Biochemist: The target is a GFA family protein from Pseudomonadota, possibly just one domain: MSNSSNQAYRVHTGNCLCGAVRYKVTGPLRDVVNCHCSLCRKFHGHYGAYTAAPRENVFIKNENNLLAWYRGMNNHARRGFCVVCGSSLFWDLEDAATLSIAVGTLDQPTGLHTTTHIYTVDKGDYYNLSEGLQELPKGLGASKYSVS

The starting minibinder has 75 residues: DLKEELRKAYEKDPEEFAKRFAKALKTSSLPKNARRFMRALLRAVARGEARVEDLVDMLDDIPDEAPAFARRVLQ

Backbone model:
Amino acid sequence: MSNSSNQAYRVHTGNCLCGAVRYKVTGPLRDVVNCHCSLCRKFHGHYGAYTAAPRENVFIKNENNLLAWYRGMNNHARRGFCVVCGSSLFWDLEDAATLSIAVGTLDQPTGLHTTTHIYTVDKGDYYNLSEGLQELPKGLGASKYSVS
Amino acid sequence: DLKEELRKAYEKDPEEFAKRFAKALKTSSLPKNARRFMRALLRAVARGEARVEDLVDMLDDIPDEAPAFARRVLQ
Repeated sequence: MSNSSNQAYRVHTGNCLCGAVRYKVTGPLRDVVNCHCSLCRKFHGHYGAYTAAPRENVFIKNENNLLAWYRGMNNHARRGFCVVCGSSLFWDLEDAATLSIAVGTLDQPTGLHTTTHIYTVDKGDYYNLSEGLQELPKGLGASKYSVS
Repeated sequence: DLKEELRKAYEKDPEEFAKRFAKALKTSSLPKNARRFMRALLRAVARGEARVEDLVDMLDDIPDEAPAFARRVLQ
């Protein structure tokens, strides 16, 4: 929820580190979820922090085809990243109504808050979790906005 | 300045602007992803969930189509 008392909802913008891949998002964004699964840890070098939006609310500008996707064997999700700078941008589950967005790629201010850690059963042993957030051993269940 | 003309048209009559904008989206040759997003954004503006400036700024992302598209909305 935005800290502003103004009622208008704004379009969010974001980009990879080098700016080669840019995007816009309209409408509500899901609260931020931190995913501690081993795939996220290996892909990000730490847990992954994601928001999400309905696919039709996301516009990706990829003029030079520098957004690439990685999909592991037998994995229904793919991970979008910039081939120039390596920034992780998207997590995309096949047939889901939503696209997950690496929250660190959004331009500030976002108005978002982290509320949840998921896949804590796979948490790295080198860090502690922040206090006061919901911790789920596995995913968000049957949530439409599952990260992994 | 086509963006300024669009913004003024919205301020003058938001409901008529929305009808014309939706019609232009339907009848214009636009990139599929831009059309889908602009339709979603138009709905968000109508609900007070986005500003018309956000909508007209999409012209920067469809530079080849923008003049013809804007002309259709403004006619």

Where do they meet?

Structural biologist: Binder helices 3 and 4 lie against target strands carrying V11, K24, F59 and K61, and loops carrying T26, E56 and N57. Every structure and binding effect here is computed, not measured.

Biochemist: The starting design is our template. Binder N33 rests on target F59, while L41 grazes target V11 and T26, and E49 grazes Y9 and R10. Are N33->Q, L41->N and E49->K together expected to enhance or reduce affinity?

Structural biologist: Expected to reduce it greatly. No reliable pose emerges, and no single mutation can be blamed.

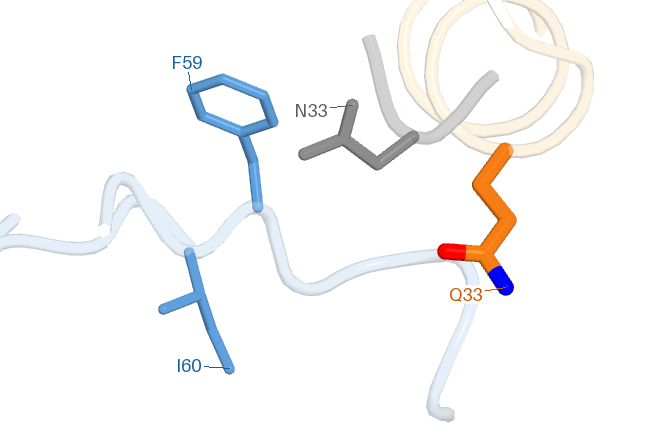
N33->Q overlaid on the template's pose near target F59 and I60, with the old side chain gray, the new orange and target residues blue. Only one of the repeated predictions is pictured each time, with dashes for its possible hydrogen bonds; a bond that most other predictions lack is treated as absent in the text.

Biochemist: Binder M58 lies against target K24 and F59. Does M58->A leave the target bound more firmly?

Structural biologist: No, far less firmly in the prediction, with no dependable placement. Alanine probably cannot fill methionine's space against the aromatic ring and lysine's hydrocarbon stem.

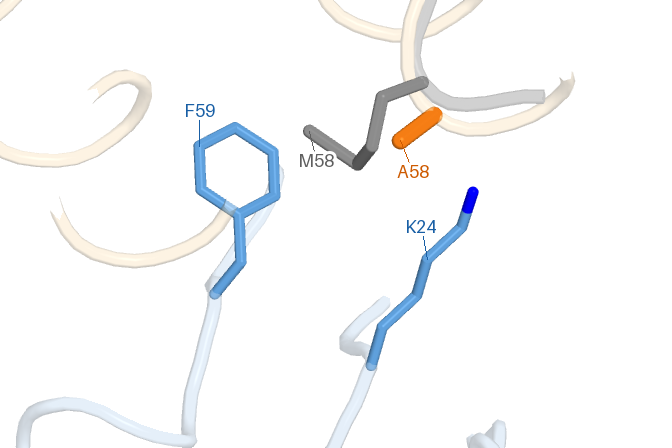
M58->A beside target K24 and F59.

Biochemist: Binder D54 sits on target V11. Does D54->E, with N33->L by target F59 and E49->R by Y9 and R10, disrupt association?

Structural biologist: Yes, predicted association is severely disrupted and the pose uncertain. Arginine might repel target R10, but that isn't isolated.

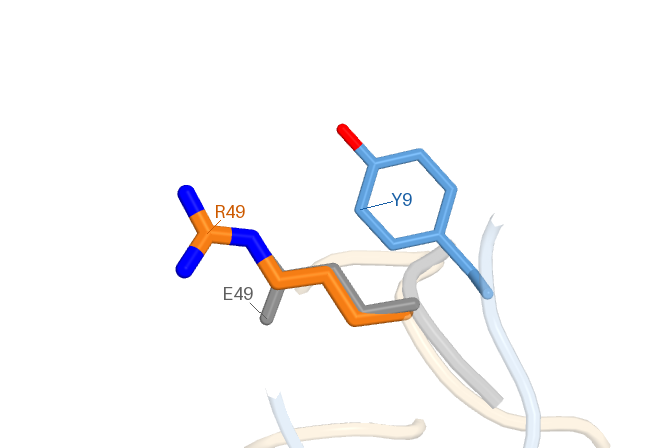
E49->R near target Y9.

Biochemist: Tag L41->T, where the leucine brushes target V11 and T26: better, worse or tie?

Structural biologist: Predicted worse. Threonine hydrogen-bonds to target T26, but binder F37 loses its packing there. The polar contact apparently doesn't repay that loss.

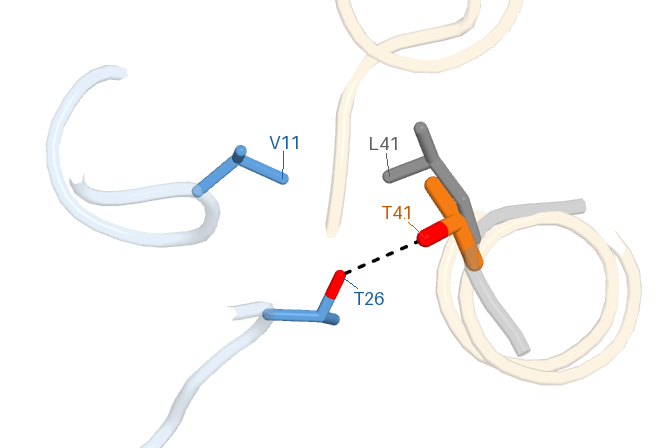
L41->T beside target V11 and T26.

Biochemist: Binder loop residue R51 only skims target Y9. Is R51->E predicted to be the better binder?

Structural biologist: No, predicted comparable, so the template stays. Glutamate makes no lasting contact, suggesting that this charge matters little.

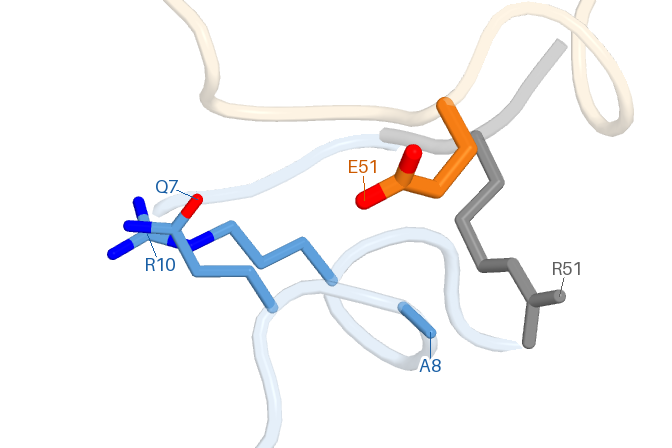
R51->E near target Q7, A8 and R10.

Biochemist: Now N33->Q by target F59, L41->I by V11 and T26, and R51->Y by Y9. Enhancing or reducing?

Structural biologist: Expected to be reducing. Q33 keeps target F59 and hydrogen-bonds to I60's backbone, I41 packs against V11 and T26, and Y51 finds no steady partner. These contacts don't explain the decline.

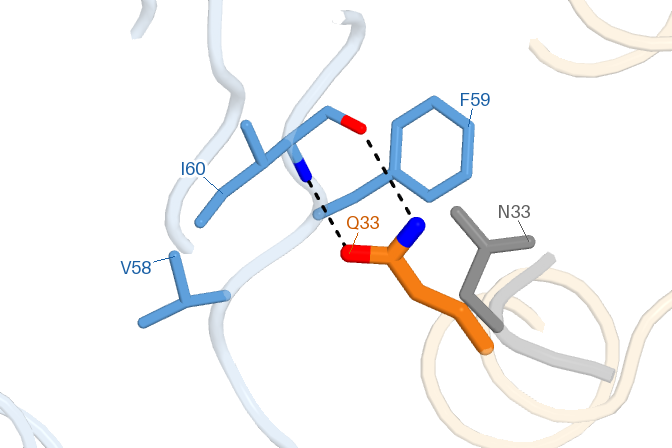
N33->Q beside target V58, F59 and I60.

Biochemist: Does M58->V, replacing the methionine on target K24 and F59, give a firmer hold?

Structural biologist: No, a far weaker one is predicted. Valine loses target F59 and scarcely reaches K24, although binder D61 gains packing on target K61. As with alanine, a greasy but short side chain seems insufficient.

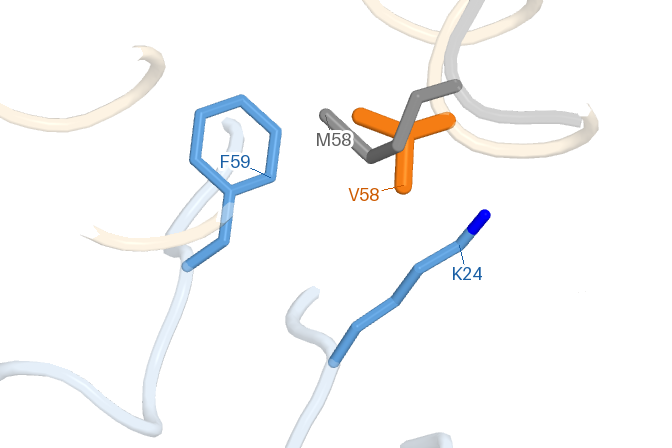
M58->V beside target K24 and F59.

Biochemist: Binder R36 leans on target E56, A44 brushes T26, and A50 brushes Y9, V11 and T26. Do R36->T, A44->G and A50->L disrupt association?

Structural biologist: Yes, it is predicted to weaken. T36 keeps target E56 and G44 loses contact, while L50 packs against R10 and V11, and binder L41 against T26. Glycine may loosen the helix, or leucine crowd the loop.

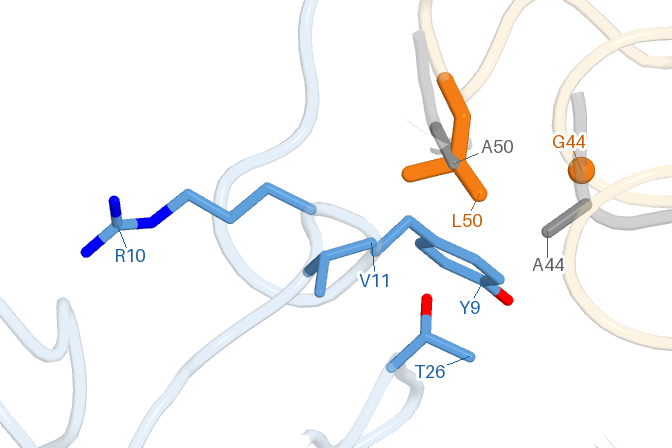
A50->L and A44->G near target Y9, R10, V11 and T26.

Biochemist: Take that same loop alanine, near target Y9, V11 and T26. How would you tag A50->G alone?

Structural biologist: Predicted better, and it becomes the template. Glycine merely grazes target Y9, but binder F37 gains packing on V11, L41 settles on T26, and D54 hydrogen-bonds to V11's backbone. Removing the methyl probably lets its neighbours seat more closely.

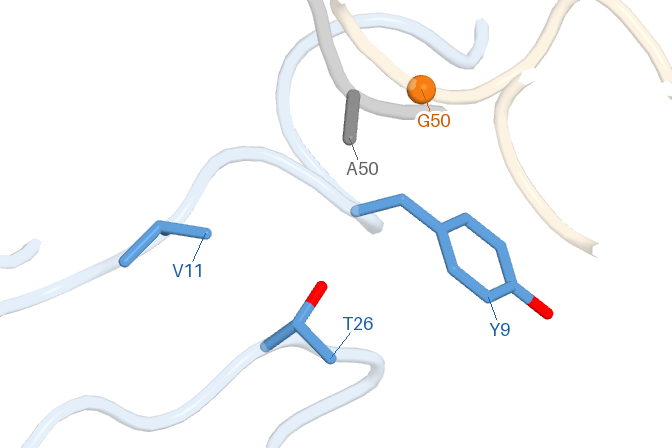
A50->G near target Y9, V11 and T26.

Biochemist: Binder F37 now nestles among target V11, K24 to T26, and N57 to F59. E49 rests on target Y9, with G50 alongside. Is a variant with F37->I, E49->Q and G50->N the better binder?

Structural biologist: No, predicted far worse, without a trustworthy pose. Losing the broad ring is a plausible cause, as is refilling position 50.

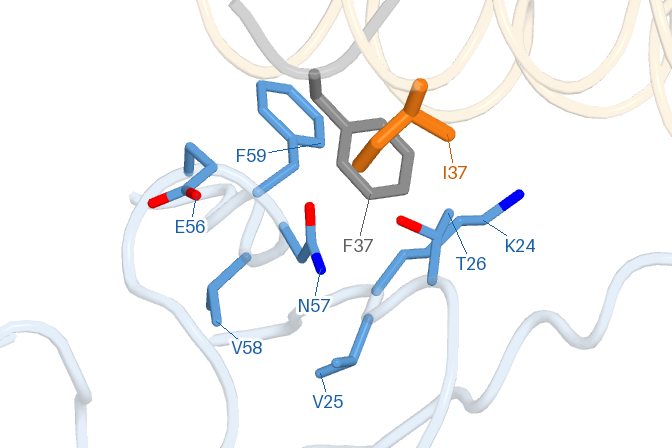
F37->I among target K24 to T26 and E56 to F59.

Biochemist: In this template, N33 touches target F59 and hydrogen-bonds to I60's backbone. Is N33->M expected to raise or lower affinity?

Structural biologist: Expected to do neither, so it isn't kept. Methionine packs against both residues, binder A34 meets target F59, and binder E49 forms a backbone hydrogen bond with target Y9. These may offset the lost bond.

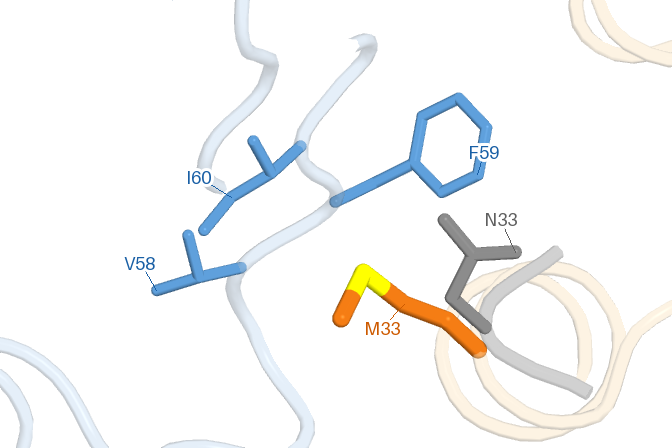
N33->M beside target V58, F59 and I60.

Biochemist: Consider F37->M in its pocket, E49->M on target Y9, and D54->E, where aspartate bonds to target V11's backbone. Is the target held more firmly?

Structural biologist: No, much less firmly by prediction, and the placement is unresolved. Methionine lacks the ring's flat face and glutamate may overshoot the backbone, but their effects can't be separated.

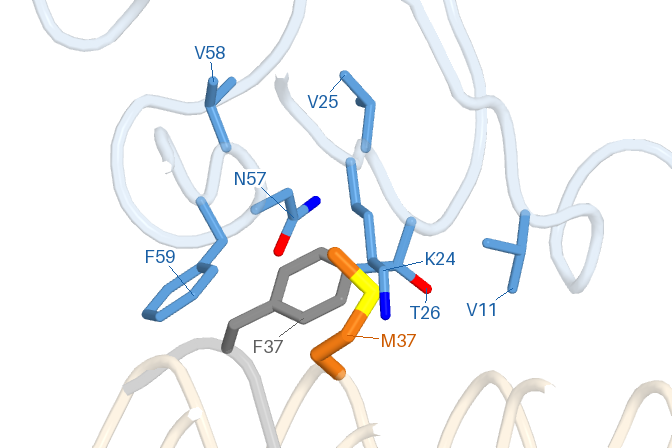
F37->M among target V11, K24 to T26, and N57 to F59.

Biochemist: Binder A34 grazes target F59, R36 lies on E56, and R47 hydrogen-bonds to Y9. Do A34->I, R36->K and R47->Q disrupt association?

Structural biologist: Yes, badly, in the model. I34 packs on target F59, but K36 hardly reaches E56, Q47 loses Y9, and binder N33 loses its bond to I60. The bulkier isoleucine may push the helix away.

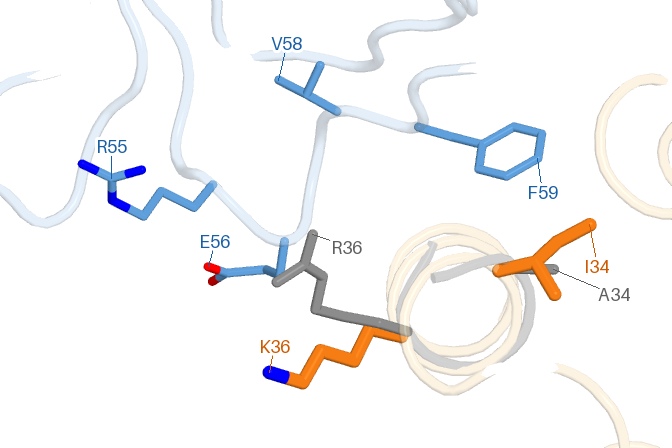
R36->K and A34->I near target R55, E56, V58 and F59.

Biochemist: Binder A40 sits against target E56. Tag A40->N combined with F37->I in the pocket and E49->V on target Y9.

Structural biologist: Predicted far worse, with no credible pose. Suspicion again falls on the missing ring, though asparagine could also crowd target E56.

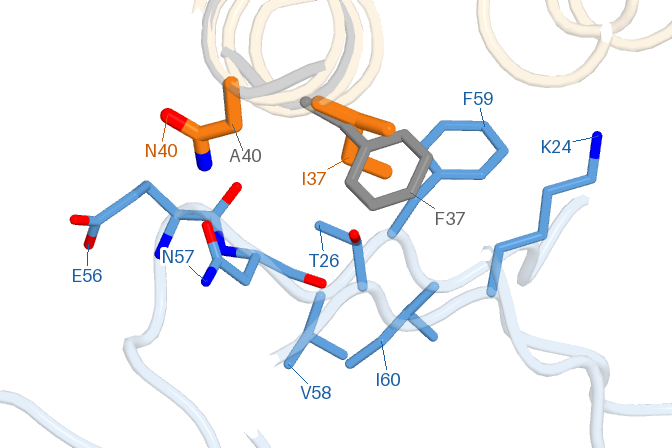
F37->I and A40->N overlaid on the template's pose near target K24, T26 and E56 to I60.

Biochemist: What about N33->H by target F59 and I60, F37->Q in the pocket, and L41->H on V11 and T26? A better binder?

Structural biologist: No, predicted much worse, and it finds no settled position. Polar groups probably suit this largely nonpolar patch poorly.

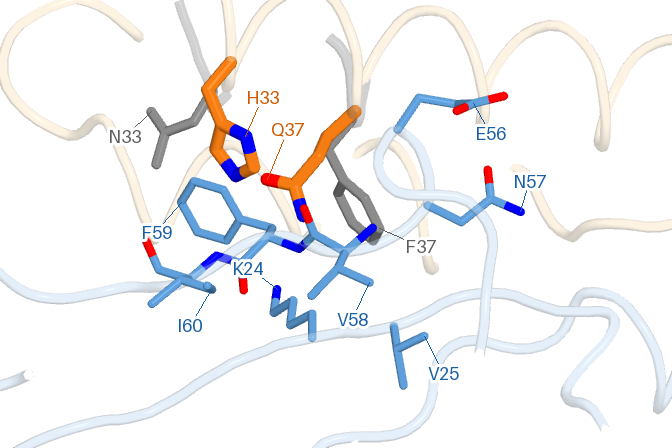
F37->Q and N33->H overlaid on the template's pose near target K24, V25 and E56 to I60.

Biochemist: R36->K, L41->V and D54->E are conservative mutations, at contacts with target E56, V11 and T26. Enhancing or reducing?

Structural biologist: Expected to be strongly reducing, with the pose in doubt. Each preserves chemical character but changes reach or shape, so exact fit may matter.

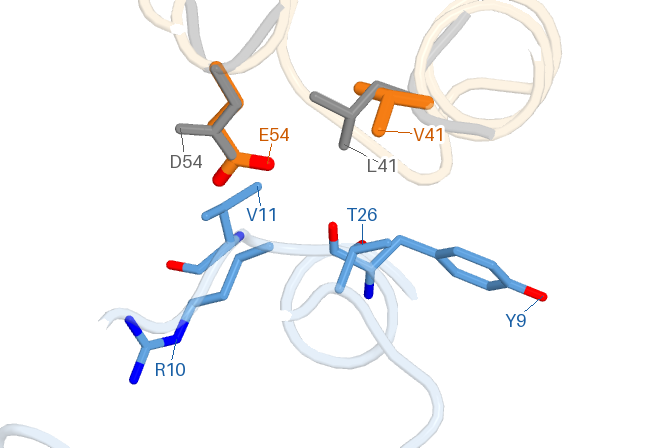
D54->E and L41->V overlaid on the template's pose near target Y9, R10, V11 and T26.

Biochemist: F37->Y adds a hydroxyl in the pocket, while R47->N and G50->D replace residues that bond to and graze target Y9, respectively. A firmer hold?

Structural biologist: No, the predicted hold is far weaker, and no convincing complex forms. Burying a hydroxyl could be costly, but either loss near target Y9 could also account for it.

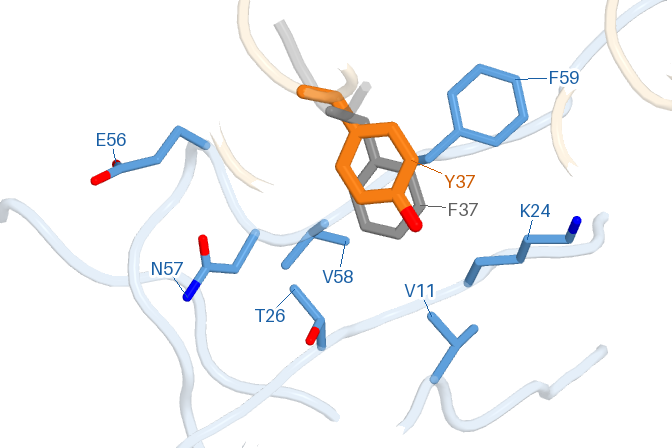
F37->Y overlaid on the template's pose near target V11, K24, T26 and E56 to F59.

Biochemist: Binder D61 forms salt bridges with target K24 and K61 and touches F59. Does D61->L disrupt association?

Structural biologist: Yes, severely, according to the prediction. Leucine keeps target F59, and binder A34 gains it, but the salt bridges vanish and binder L41 leaves target T26. Those lysines appear to need a negative partner.

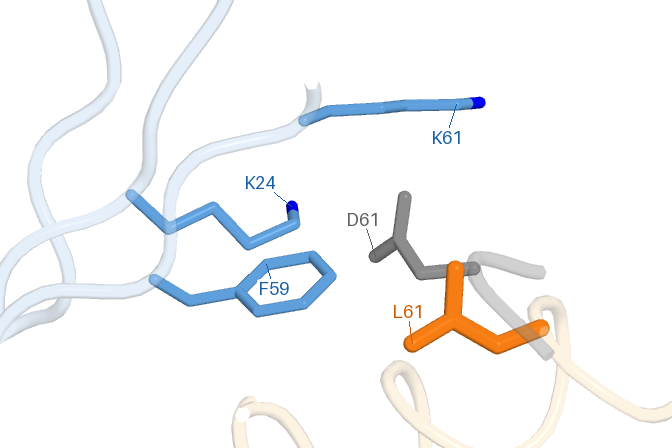
D61->L beside target K24, F59 and K61.

Biochemist: Binder R36 rests on target E56, and A44 and E49 on Y9. Tag R36->Q, A44->Y and E49->D together.

Structural biologist: Predicted better, so all are carried forward. Q36 keeps target E56, D49 keeps Y9, and binder A34 gains F59. Y44 spreads across target Y9, T26 and N57, hydrogen-bonding to N57. Its ring and hydroxyl suit that mixed surface and may explain the gain, though nothing isolates them.

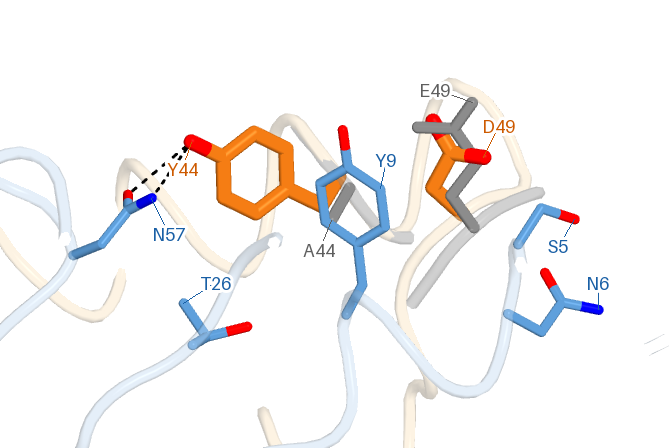
A44->Y and E49->D near target S5, N6, Y9, T26 and N57.

Biochemist: Which design is best overall?

Structural biologist: That one, combining R36->Q, A44->Y, E49->D and A50->G. It is predicted to bind far better than the start, with a confidently modelled interface: DLKEELRKAYEKDPEEFAKRFAKALKTSSLPKNARQFMRALLRYVARGDGRVEDLVDMLDDIPDEAPAFARRVLQ

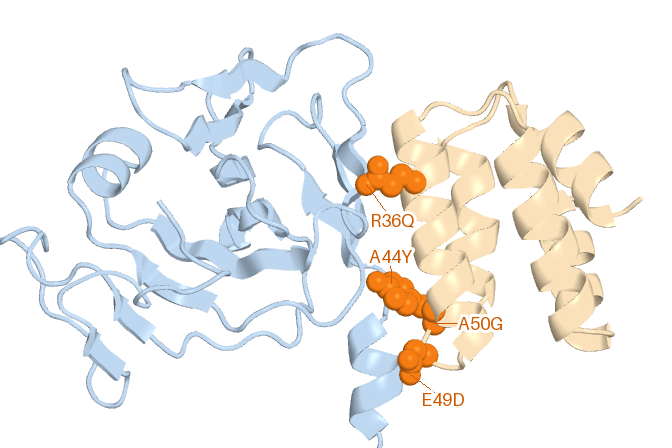
The final complex, target pale blue and binder pale orange, with side chains that differ from the start as orange spheres.

Biochemist: So what does this target want?

Structural biologist: The predictions favor a long hydrophobic side chain at binder position 58 against target F59, and aspartate at 61 between the target's lysines. They favor leucine at 41 by target T26 and glycine at 50, which seems to let the interface close.

From combined mutations only, they also favor phenylalanine at 37 in the pocket, aspartate at 54 for target V11's backbone, arginine at 47 for Y9, and tyrosine at 44 reaching N57. Position 33 tolerates methionine, and 51 a reversed charge.

Avoid shortening 58, removing the charge at 61 or making 41 polar, and be wary of replacing F37 or adding bulk at 50. New contacts alone don't guarantee better predicted binding, especially when established ones are lost.